# Shaping a minibinder against an ABC transporter ATP-binding protein

The target is an ABC transporter ATP-binding protein from Microbacteriaceae, possibly a single domain of it: MTDGGTHRMILEVQGLGKTMGAVGVLRDVSFTINAGEVVGLVGPNGAGKTTLMRTLAGLYEPSHGSALVLGHAIGTTGARRALSLMPEEPDLYPGLSVVEHVRLIERLSGSPRIESLGPSLLERYGLSDKQDLLPHQLSQGMRRKLALVLALLKGAGLLLLDEPFNGLDAVSVRELRNEVRRLAEEGCGVLLSMHGLTELERIADRAVILHAGRIAHIARLGRDDLEGQPPLEDVYLRVVGALRDDDD

The starting design is a 94-residue minibinder: MSEKEKESAEYVANLIINFIKRVKKSDGDEEALEKVLYFLNKTVVGQPELLKFLKYIGENEDNEEIKRLVKLLEEYKGADKEERIKLVKEYLKE

Backbone model:
Amino acid sequence: MTDGGTHRMILEVQGLGKTMGAVGVLRDVSFTINAGEVVGLVGPNGAGKTTLMRTLAGLYEPSHGSALVLGHAIGTTGARRALSLMPEEPDLYPGLSVVEHVRLIERLSGSPRIESLGPSLLERYGLSDKQDLLPHQLSQGMRRKLALVLALLKGAGLLLLDEPFNGLDAVSVRELRNEVRRLAEEGCGVLLSMHGLTELERIADRAVILHAGRIAHIARLGRDDLEGQPPLEDVYLRVVGALRDDDD
Amino acid sequence: MSEKEKESAEYVANLIINFIKRVKKSDGDEEALEKVLYFLNKTVVGQPELLKFLKYIGENEDNEEIKRLVKLLEEYKGADKEERIKLVKEYLKE
């Protein structure tokens, strides 16, 4: 029996920077995610959350610094195999049907051990009766559900979810929350962003507060065993308030 | 390369070929170009091992459509944005 309490690092980020044009969007970001951890990424619009996720996923080349995903440098094939990204905007193939998306990812990721994983994910997120539809024939919420199914189907050790709850109905939010916790219990590391601080506290073990491309604070969150910790909203407002006074 | 990997590569090759055939039948040449560029950008960036498997199938099959696809993908991977547009435009004409 493997030790489920190992502290294996899934993600290690060291001084990561990204400049886009003349703007330093990420400015020396450093943090880690261990196996089984769910880490929330919060901050105002423009703080660099999406740029961070895209850089970790290898869609952007960092300007300086480094990051390792399961020991593989970002941007390499090894890192890309080790992670899945669900971007904020659905990133779908316009000419492929729902089922063709699933089959493409299954073939590209290697055969899953459970033959029914694709069909069961489609059923879970209400897409079974839409298998022959193209993305433009789906509602925005359904396109986001498909993007989520594709990210989960890959079975990667690191999951990067950029605003994954946007556009989901209440049932789908509950199913995603349960899925994220289940994957973390199985050893997956998760980085997710969202605007709802109360909802983040329900799912995440820690929150990374990002401001102007820097980590302003890392808050520990306890879903069941928080001990004397202020609500995330209070921590966030204190941290953001102090930084706004300095930025003037 | 396993039999399962061969079957998966062949399925993906045919899926891509059929996708391109479908977009070629549309009235809008520019729309077809955009869809194929989008597809290839996602595929080339996100799935570099696919090209290795497709190349094997193209070299070991007498399927001219797969050979043509593999040539496009190999050239596409090494090309800048403007050359990628030219490659896809040329591929869609044939």
């Amino acid at each position: 029996m493997t030790d489920g309490g190992t502290h294996r690092m899934i993600l290690e980020v060291q001084g990561l920077g990204k400049t886009m044009g003349a703007v330093g969007v990420l400015r020396d970001v450093s943090f880690t995610i261990n196996a089984g951890e769910v880490v929330g990424l919060v901050g105002p619009n423009g703080a660099g959350k999406t740029t961070l996720m895209r850089t970790l996923a290898g869609l952007y080349e960092p300007s300086h610094g480094s990051a390792l995903v399961l020991g593989h440098a970002i941007g390499t094939t090894g890192a890309r195999r080790a992670l899945s990204l669900m971007p904020e905007e659905p990133d779908l193939y316009p000419g492929l049907s729902v089922v063709e998306h699933v089959r493409l990812i299954e073939r590209l990721s290697g055969s899953p051990r459970i033959e029914s994983l694709g069909p069961s994910l489609l059923e879970r997120y209400g897409l079974s009766d839409k298998q022959d539809l193209l993305p433009h024939q789906l509602s925005q919420g359904m396109r986001r559900k498909l993007a989520l199914v594709l990210a989960l189907l890959k079975g990667a050790g690191l999951l990067l979810l950029d605003e994954p709850f946007n556009g989901l109905d209440a049932v789908s939010v509950r199913e995603l929350r349960n899925e994220v916790r289940r994957l973390a219990e199985e050893g997956c590391g998760v980085l997710l962003s969202m605007h709802g601080l109360t909802e983040l506290e329900r799912i995440a073990d820690r929150a990374v507060i990002l401001h102007a491309g820097r980590i302003a604070h890392i808050a520990r969150l306890g879903r069941d065993d928080l001990e004397g910790q202020p609500p995330l909203e209070d921590v966030y407002l204190r941290v953001v308030g102090a930084l706004r006074d300095d930025d003037d | 390369m396993s039999e399962k990997e061969k079957e998966s590569a062949e399925y993906v090759a045919n899926l891509i070929i059929n996708f391109i055939k479908r977009v070629k039948k549309s009235d809008g040449d520019e729309e077809a170009l955009e869809k194929v560029l989008y597809f290839l950008n996602k595929t080339v960036v996100g799935q570099p091992e696919l090209l290795k498997f497709l190349k094997y199938i193209g070299e070991n099959e007498d399927n001219e459509e797969i050979k043509r696809l593999v040539k496009l993908l190999e050239e596409y991977k090494g090309a800048d944005k403007e050359e990628r547009i030219k490659l896809v435009k040329e591929y869609l004409k044939e």

The target site combines a loop, Asp91 to Leu96, with a helical face bearing Glu100, Arg103, Leu104, Arg107 and Leu108. Thr77, Arg80 and Arg81 lie along one edge. Below, residues numbered 77 or higher are the target's, and lower numbers are the binder's.

All structures and binding outcomes here are computed, not measured. Each round is compared with the working design, the best so far.

## The first two binder helices

Round 1. Leu15, in helix 1, packs against target Leu96 and Glu100, while Thr43, in helix 2, grazes Tyr93. Would L15V/T43W be worth keeping?

Prediction: No, binding declines, and the starting design stays. The variant has no reliable pose. Valine may reach too little of the target, or tryptophan may crowd it.

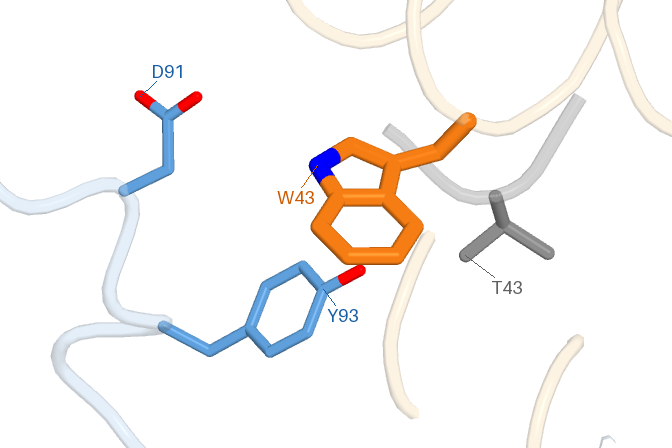
T43W near Asp91 and Tyr93, with the old side chain gray, the new one orange and target residues blue. Here and below, any dashes link polar atoms that lie close in one sampled model; the text follows the consensus of the predictions, so the two can differ.

Round 2. Tyr11 rests on target Arg103 and Arg107. Tyr38 hydrogen-bonds to Asp91 and packs on Pro94. Can you order Y11W/Y38F without worrying about losing binding?

Prediction: Yes, binding should improve, and this becomes the working design. Trp11 keeps both arginines and adds Leu104, which Leu15 now touches too. Phe38 gives up the hydrogen bond but lies against Asp91, Leu92 and Pro94. Broader packing probably helps, though neither substitution can claim the credit alone.

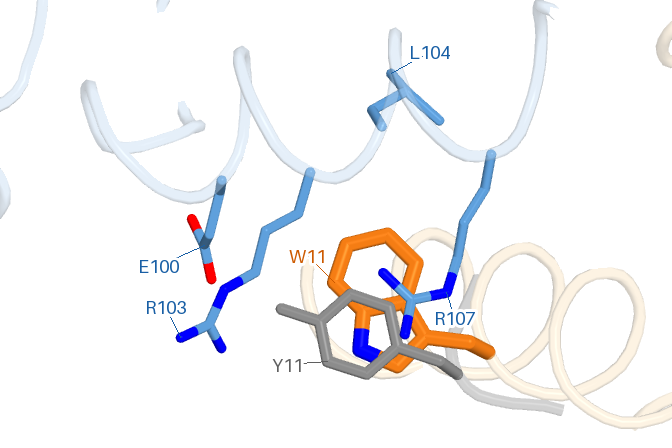
Y11W beside Glu100, Arg103, Leu104 and Arg107.

## The Asp91 loop and the Arg80 edge

Round 3. Lys4 has no steady target contact, Lys35 packs on Pro94, and Pro48 brushes Arg80. Is K4T/K35A/P48A a gain or a loss?

Prediction: Seemingly a large loss, with no dependable pose. Alanine may forfeit the Pro94 contact or loosen the start of helix 3, but such modest contacts hardly explain the drop.

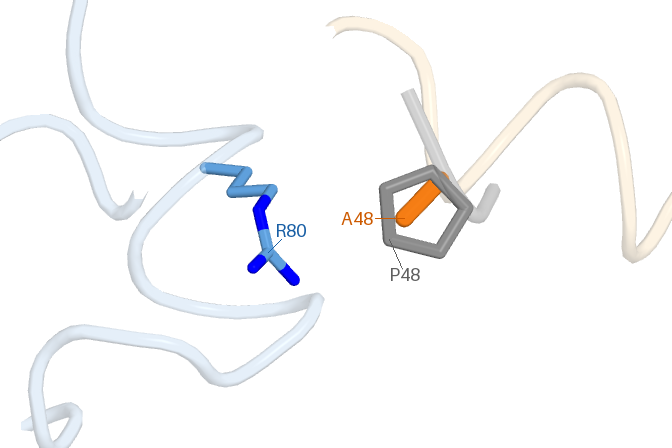
P48A near Arg80.

Round 4. Leu15 contacts Leu96, Glu100 and Leu104. Lys42, in helix 2, forms a salt bridge with Asp91 and leans on Tyr93. What does L15P/K42Y do to binding strength?

Prediction: It decreases sharply, and no clear pose emerges. Proline likely disrupts helix 1, and tyrosine cannot replace the positive charge facing Asp91.

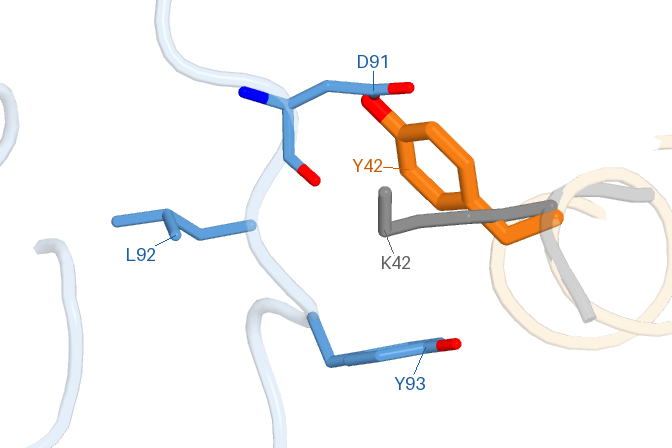
K42Y overlaid on the earlier pose, beside Asp91, Leu92 and Tyr93.

Round 5. Lys42 still pairs with Asp91, and Leu50, in helix 3, packs on Leu108. Does binding drop with K42W/L50F?

Prediction: Yes, steeply. The placement becomes uncertain, perhaps because the salt bridge is gone or because two bulky rings do not fit.

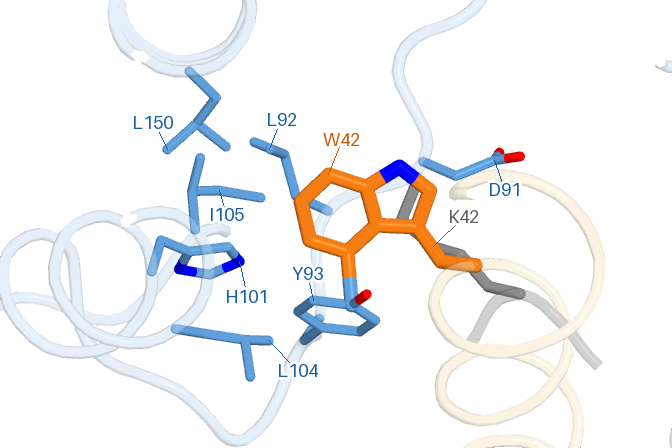
K42W among Asp91, Leu92, Tyr93 and Leu104.

Round 6. Gly46, in the loop before helix 3, makes no lasting target contact. Would G46P be worth adopting?

Prediction: Yes, binding improves, and Pro46 is carried forward. It only skims Arg80, but Phe38 gains Tyr93 and Phe39 gains Leu104, while Leu50 leaves Leu108. Proline may stiffen the loop and so seat helix 2 better.

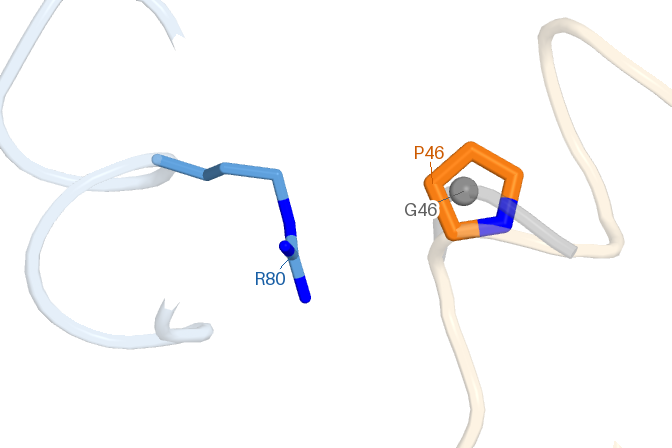
G46P near Arg80, with the old binder overlaid on the new pose.

## Around Tyr93 and Gly95

Round 7. Leu15 sits on Leu96, Glu100 and Leu104, Phe38 spans Asp91 to Pro94, and Lys42 pairs with Asp91. Is L15F/F38M/K42E safe to order?

Prediction: No, binding likely drops a long way, and no trustworthy pose remains. Glutamate facing Asp91 suggests charge repulsion, but this round cannot separate the three substitutions.

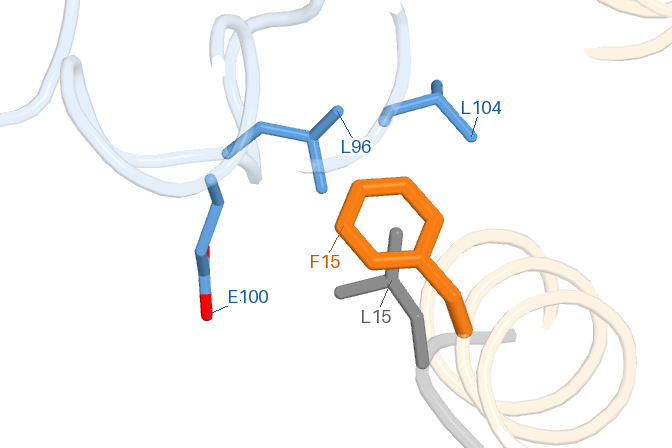
L15F beside Leu96, Glu100 and Leu104.

Round 8. Phe38 covers the target loop from Asp91 to Pro94, and Glu49 just reaches Arg81. Is F38G/E49T a gain or a loss?

Prediction: Seemingly a heavy loss. Gly38 holds no steady contact, Thr49 still grazes Arg81, and Leu50 regains Leu108. The missing ring is the likelier cause, and glycine may also weaken the helix.

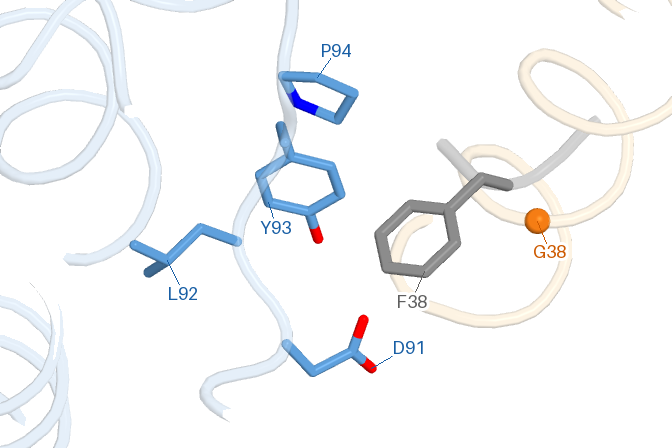
F38G opposite Asp91, Leu92, Tyr93 and Pro94.

Round 9. Arg22, in helix 1, hydrogen-bonds to the Gly95 backbone and forms a salt bridge with Glu100. Phe39 packs on Tyr93, Leu96 and Leu104. How does R22L/F39M affect binding strength?

Prediction: It falls greatly, without a settled pose. Leucine can make neither polar interaction, and flexible methionine may fill the hydrophobic patch less well than a ring.

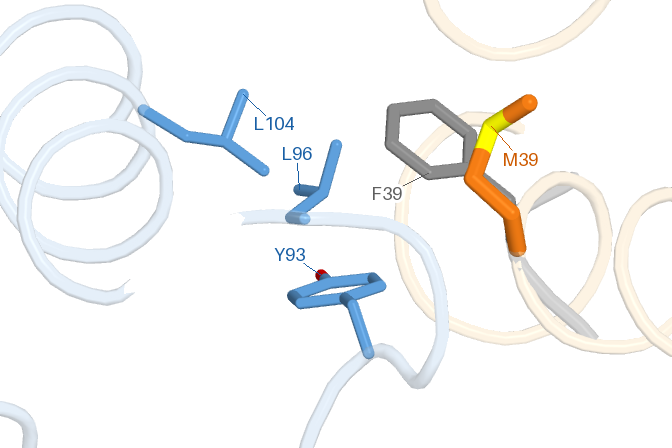
F39M overlaid on the earlier pose, beside Tyr93, Leu96 and Leu104.

Round 10. Lys4 and Pro48 have no steady target contacts, and Pro46 skims Arg80. Does binding drop with K4L/P46A/P48I?

Prediction: Yes, severely. Leu4 still makes no stable contact, while Ala46 and Ile48 brush Arg80. Glu49 gains Thr77 and Leu50 gains Leu108, but Phe38 loses Leu92. These shifts explain little, though removing both prolines may relax a useful loop shape.

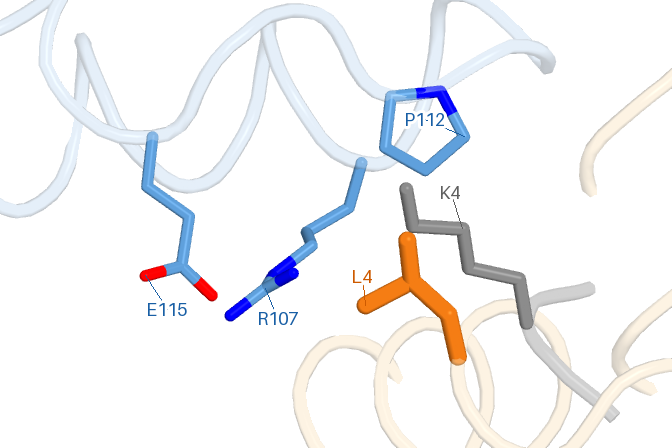
K4L with Arg107, Pro112 and Glu115.

Round 11. In the working design, Thr43 hydrogen-bonds to Tyr93 and packs on Leu108. Would T43F be worth keeping?

Prediction: No, binding declines drastically, and the pose becomes unreliable. Phenylalanine lacks the hydroxyl and probably crowds this spot, as tryptophan may have done in round 1.

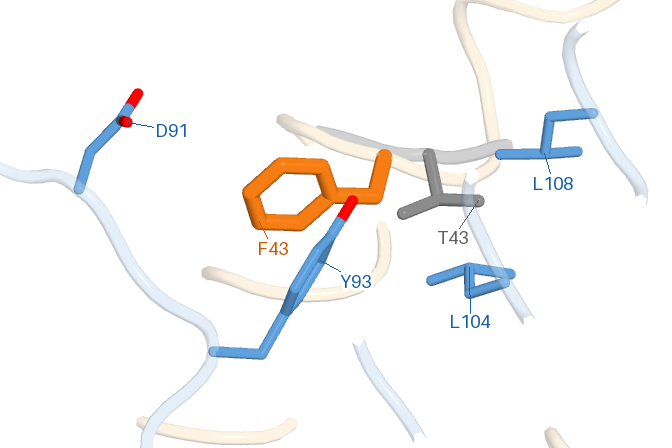
T43F overlaid on the earlier pose, beside Tyr93, Leu104 and Leu108.

Round 12. Ser8 touches Arg107, Arg22 holds Gly95 and Glu100, and Lys35 rests on Pro94. Can you order S8R/R22I/K35H without risking binding?

Prediction: No, binding likely plunges, with no credible pose. Arg22's polar interactions are again removed, and Arg8 could repel Arg107, so the blame remains uncertain.

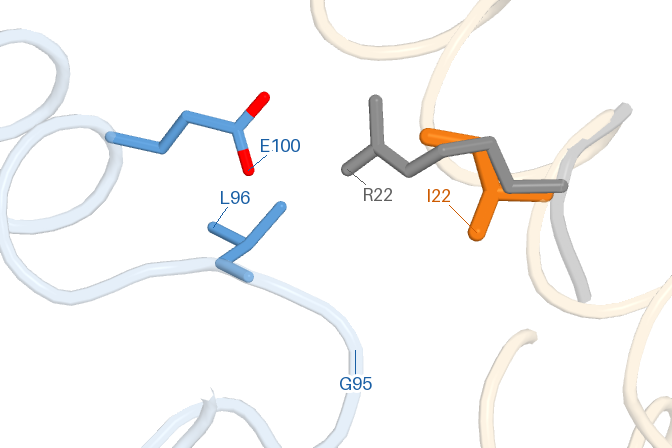
R22I overlaid on the earlier pose, beside Gly95, Leu96 and Glu100.

Round 13. Lys42 lies along Tyr93 with its charged tip at Asp91. Is K42L alone a gain or a loss?

Prediction: Seemingly a major loss, again without a firm pose. Leucine offers hydrophobic surface but no charge. Since the tyrosine, tryptophan and glutamate variants also fare badly, the salt bridge probably matters.

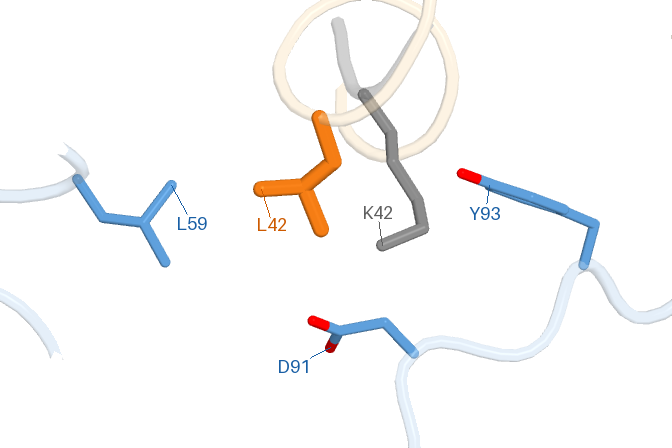
K42L near Asp91 and Tyr93.

## The target's helical surfaces

Round 14. Trp11 covers Arg103, Leu104 and Arg107, and Val12 touches Leu104. What is the impact of W11D/V12N on binding strength?

Prediction: It decreases markedly, and no convincing pose is found. Aspartate might seem suited to arginines, but two small polar residues likely sacrifice the packing around Leu104.

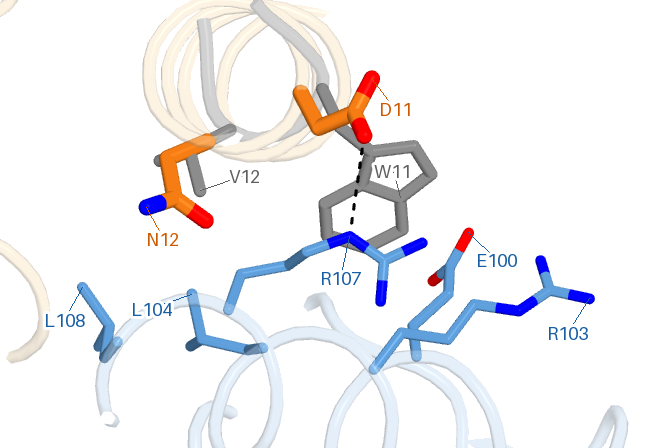
W11D/V12N facing Arg103, Leu104, Arg107 and Leu108.

Round 15. Leu15 contacts Leu96, Glu100 and Leu104. Does binding drop with L15F on its own?

Prediction: No, it climbs, and Phe15 joins the working design. The ring keeps the same partners and may fill the space more fully. Lys35 gains Gly95, while Ser8 loosens from Arg107 and Val12 from Leu104. Round 7's loss therefore probably comes from its other substitutions.

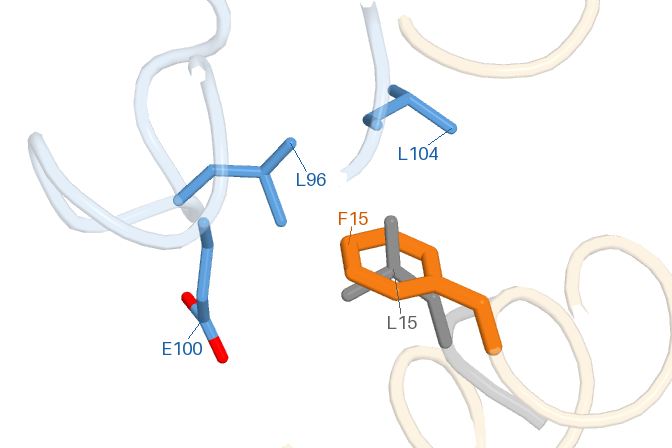
L15F with Leu96, Glu100 and Leu104.

Round 16. Ser8 now only grazes Arg107, Val12 skims Arg107 and Leu108, and Gln47, in the loop, brushes Leu108. Would S8D/V12I/Q47D be worth adopting?

Prediction: Yes, binding improves, and all three are kept. Asp8 forms a salt bridge with Arg107, Ile12 packs on Arg107 and Leu108, and Asp47 lightly touches Arg80. Complementary charge and a longer hydrophobic side chain plausibly help, though their shares are unknown.

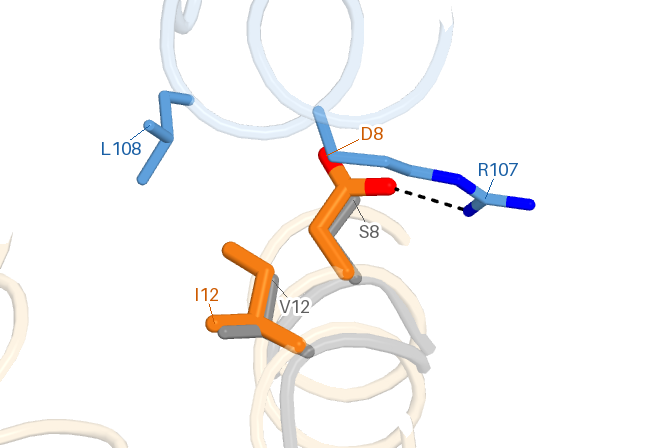
V12I and S8D beside Arg107 and Leu108.

Round 17. Phe53, in helix 3, has no consistent target contact. Can you order F53E without losing binding?

Prediction: Yes, binding should hold steady, but with no clear gain the working design stays. Glu53 just reaches Arg81, Lys42 adds a hydrogen bond to the Asp91 backbone, and Leu50 regains Leu108. The position may be too peripheral to matter much.

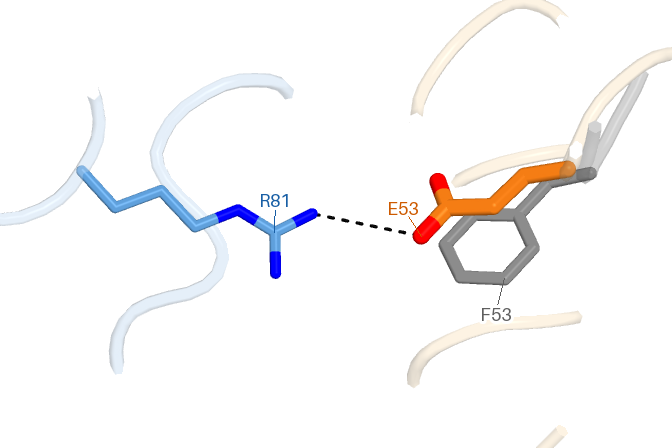
F53E near Arg81.

## The whole interface

The best design is that of round 16, carrying S8D/Y11W/V12I/L15F/Y38F/G46P/Q47D: MSEKEKEDAEWIANFIINFIKRVKKSDGDEEALEKVLFFLNKTVVPDPELLKFLKYIGENEDNEEIKRLVKLLEEYKGADKEERIKLVKEYLKE

It is predicted to bind far better than the start, with a confidently modelled interface.

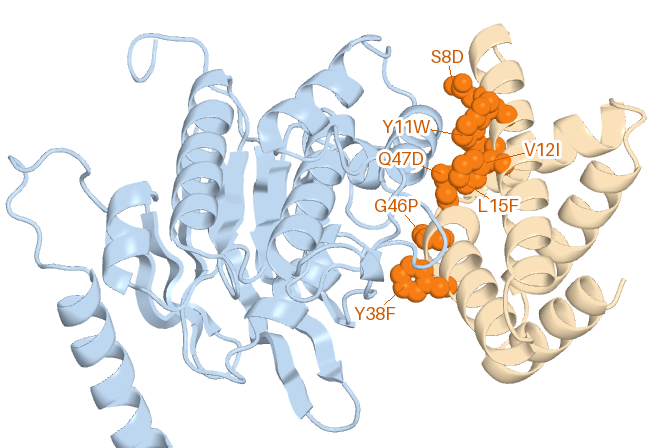
The final complex, with the target pale blue, the binder pale orange and side chains that differ from the start as orange spheres.

The predictions favor a hydrophobic center: binder Trp11, Ile12, Phe15, Phe19 and Phe39 over target Leu96, Leu104 and Leu108, with Phe38 along the Asp91 to Pro94 loop and Lys35 against Pro94 and Gly95.

Around that center, they favor matched charges: binder Lys42 with target Asp91, Arg22 with Glu100, and Asp8 with Arg107. Position 43 suits a small threonine that hydrogen-bonds to Tyr93. Position 46 suits proline, whose backbone hydrogen-bonds to Arg80 in the final model.

They disfavor removing the positive charge at 42 and placing a bulky ring at 43. On less direct evidence, from combined substitutions, they also disfavor replacing Arg22, shrinking the side chains at 11, 15 or 38, and removing the prolines at 46 and 48.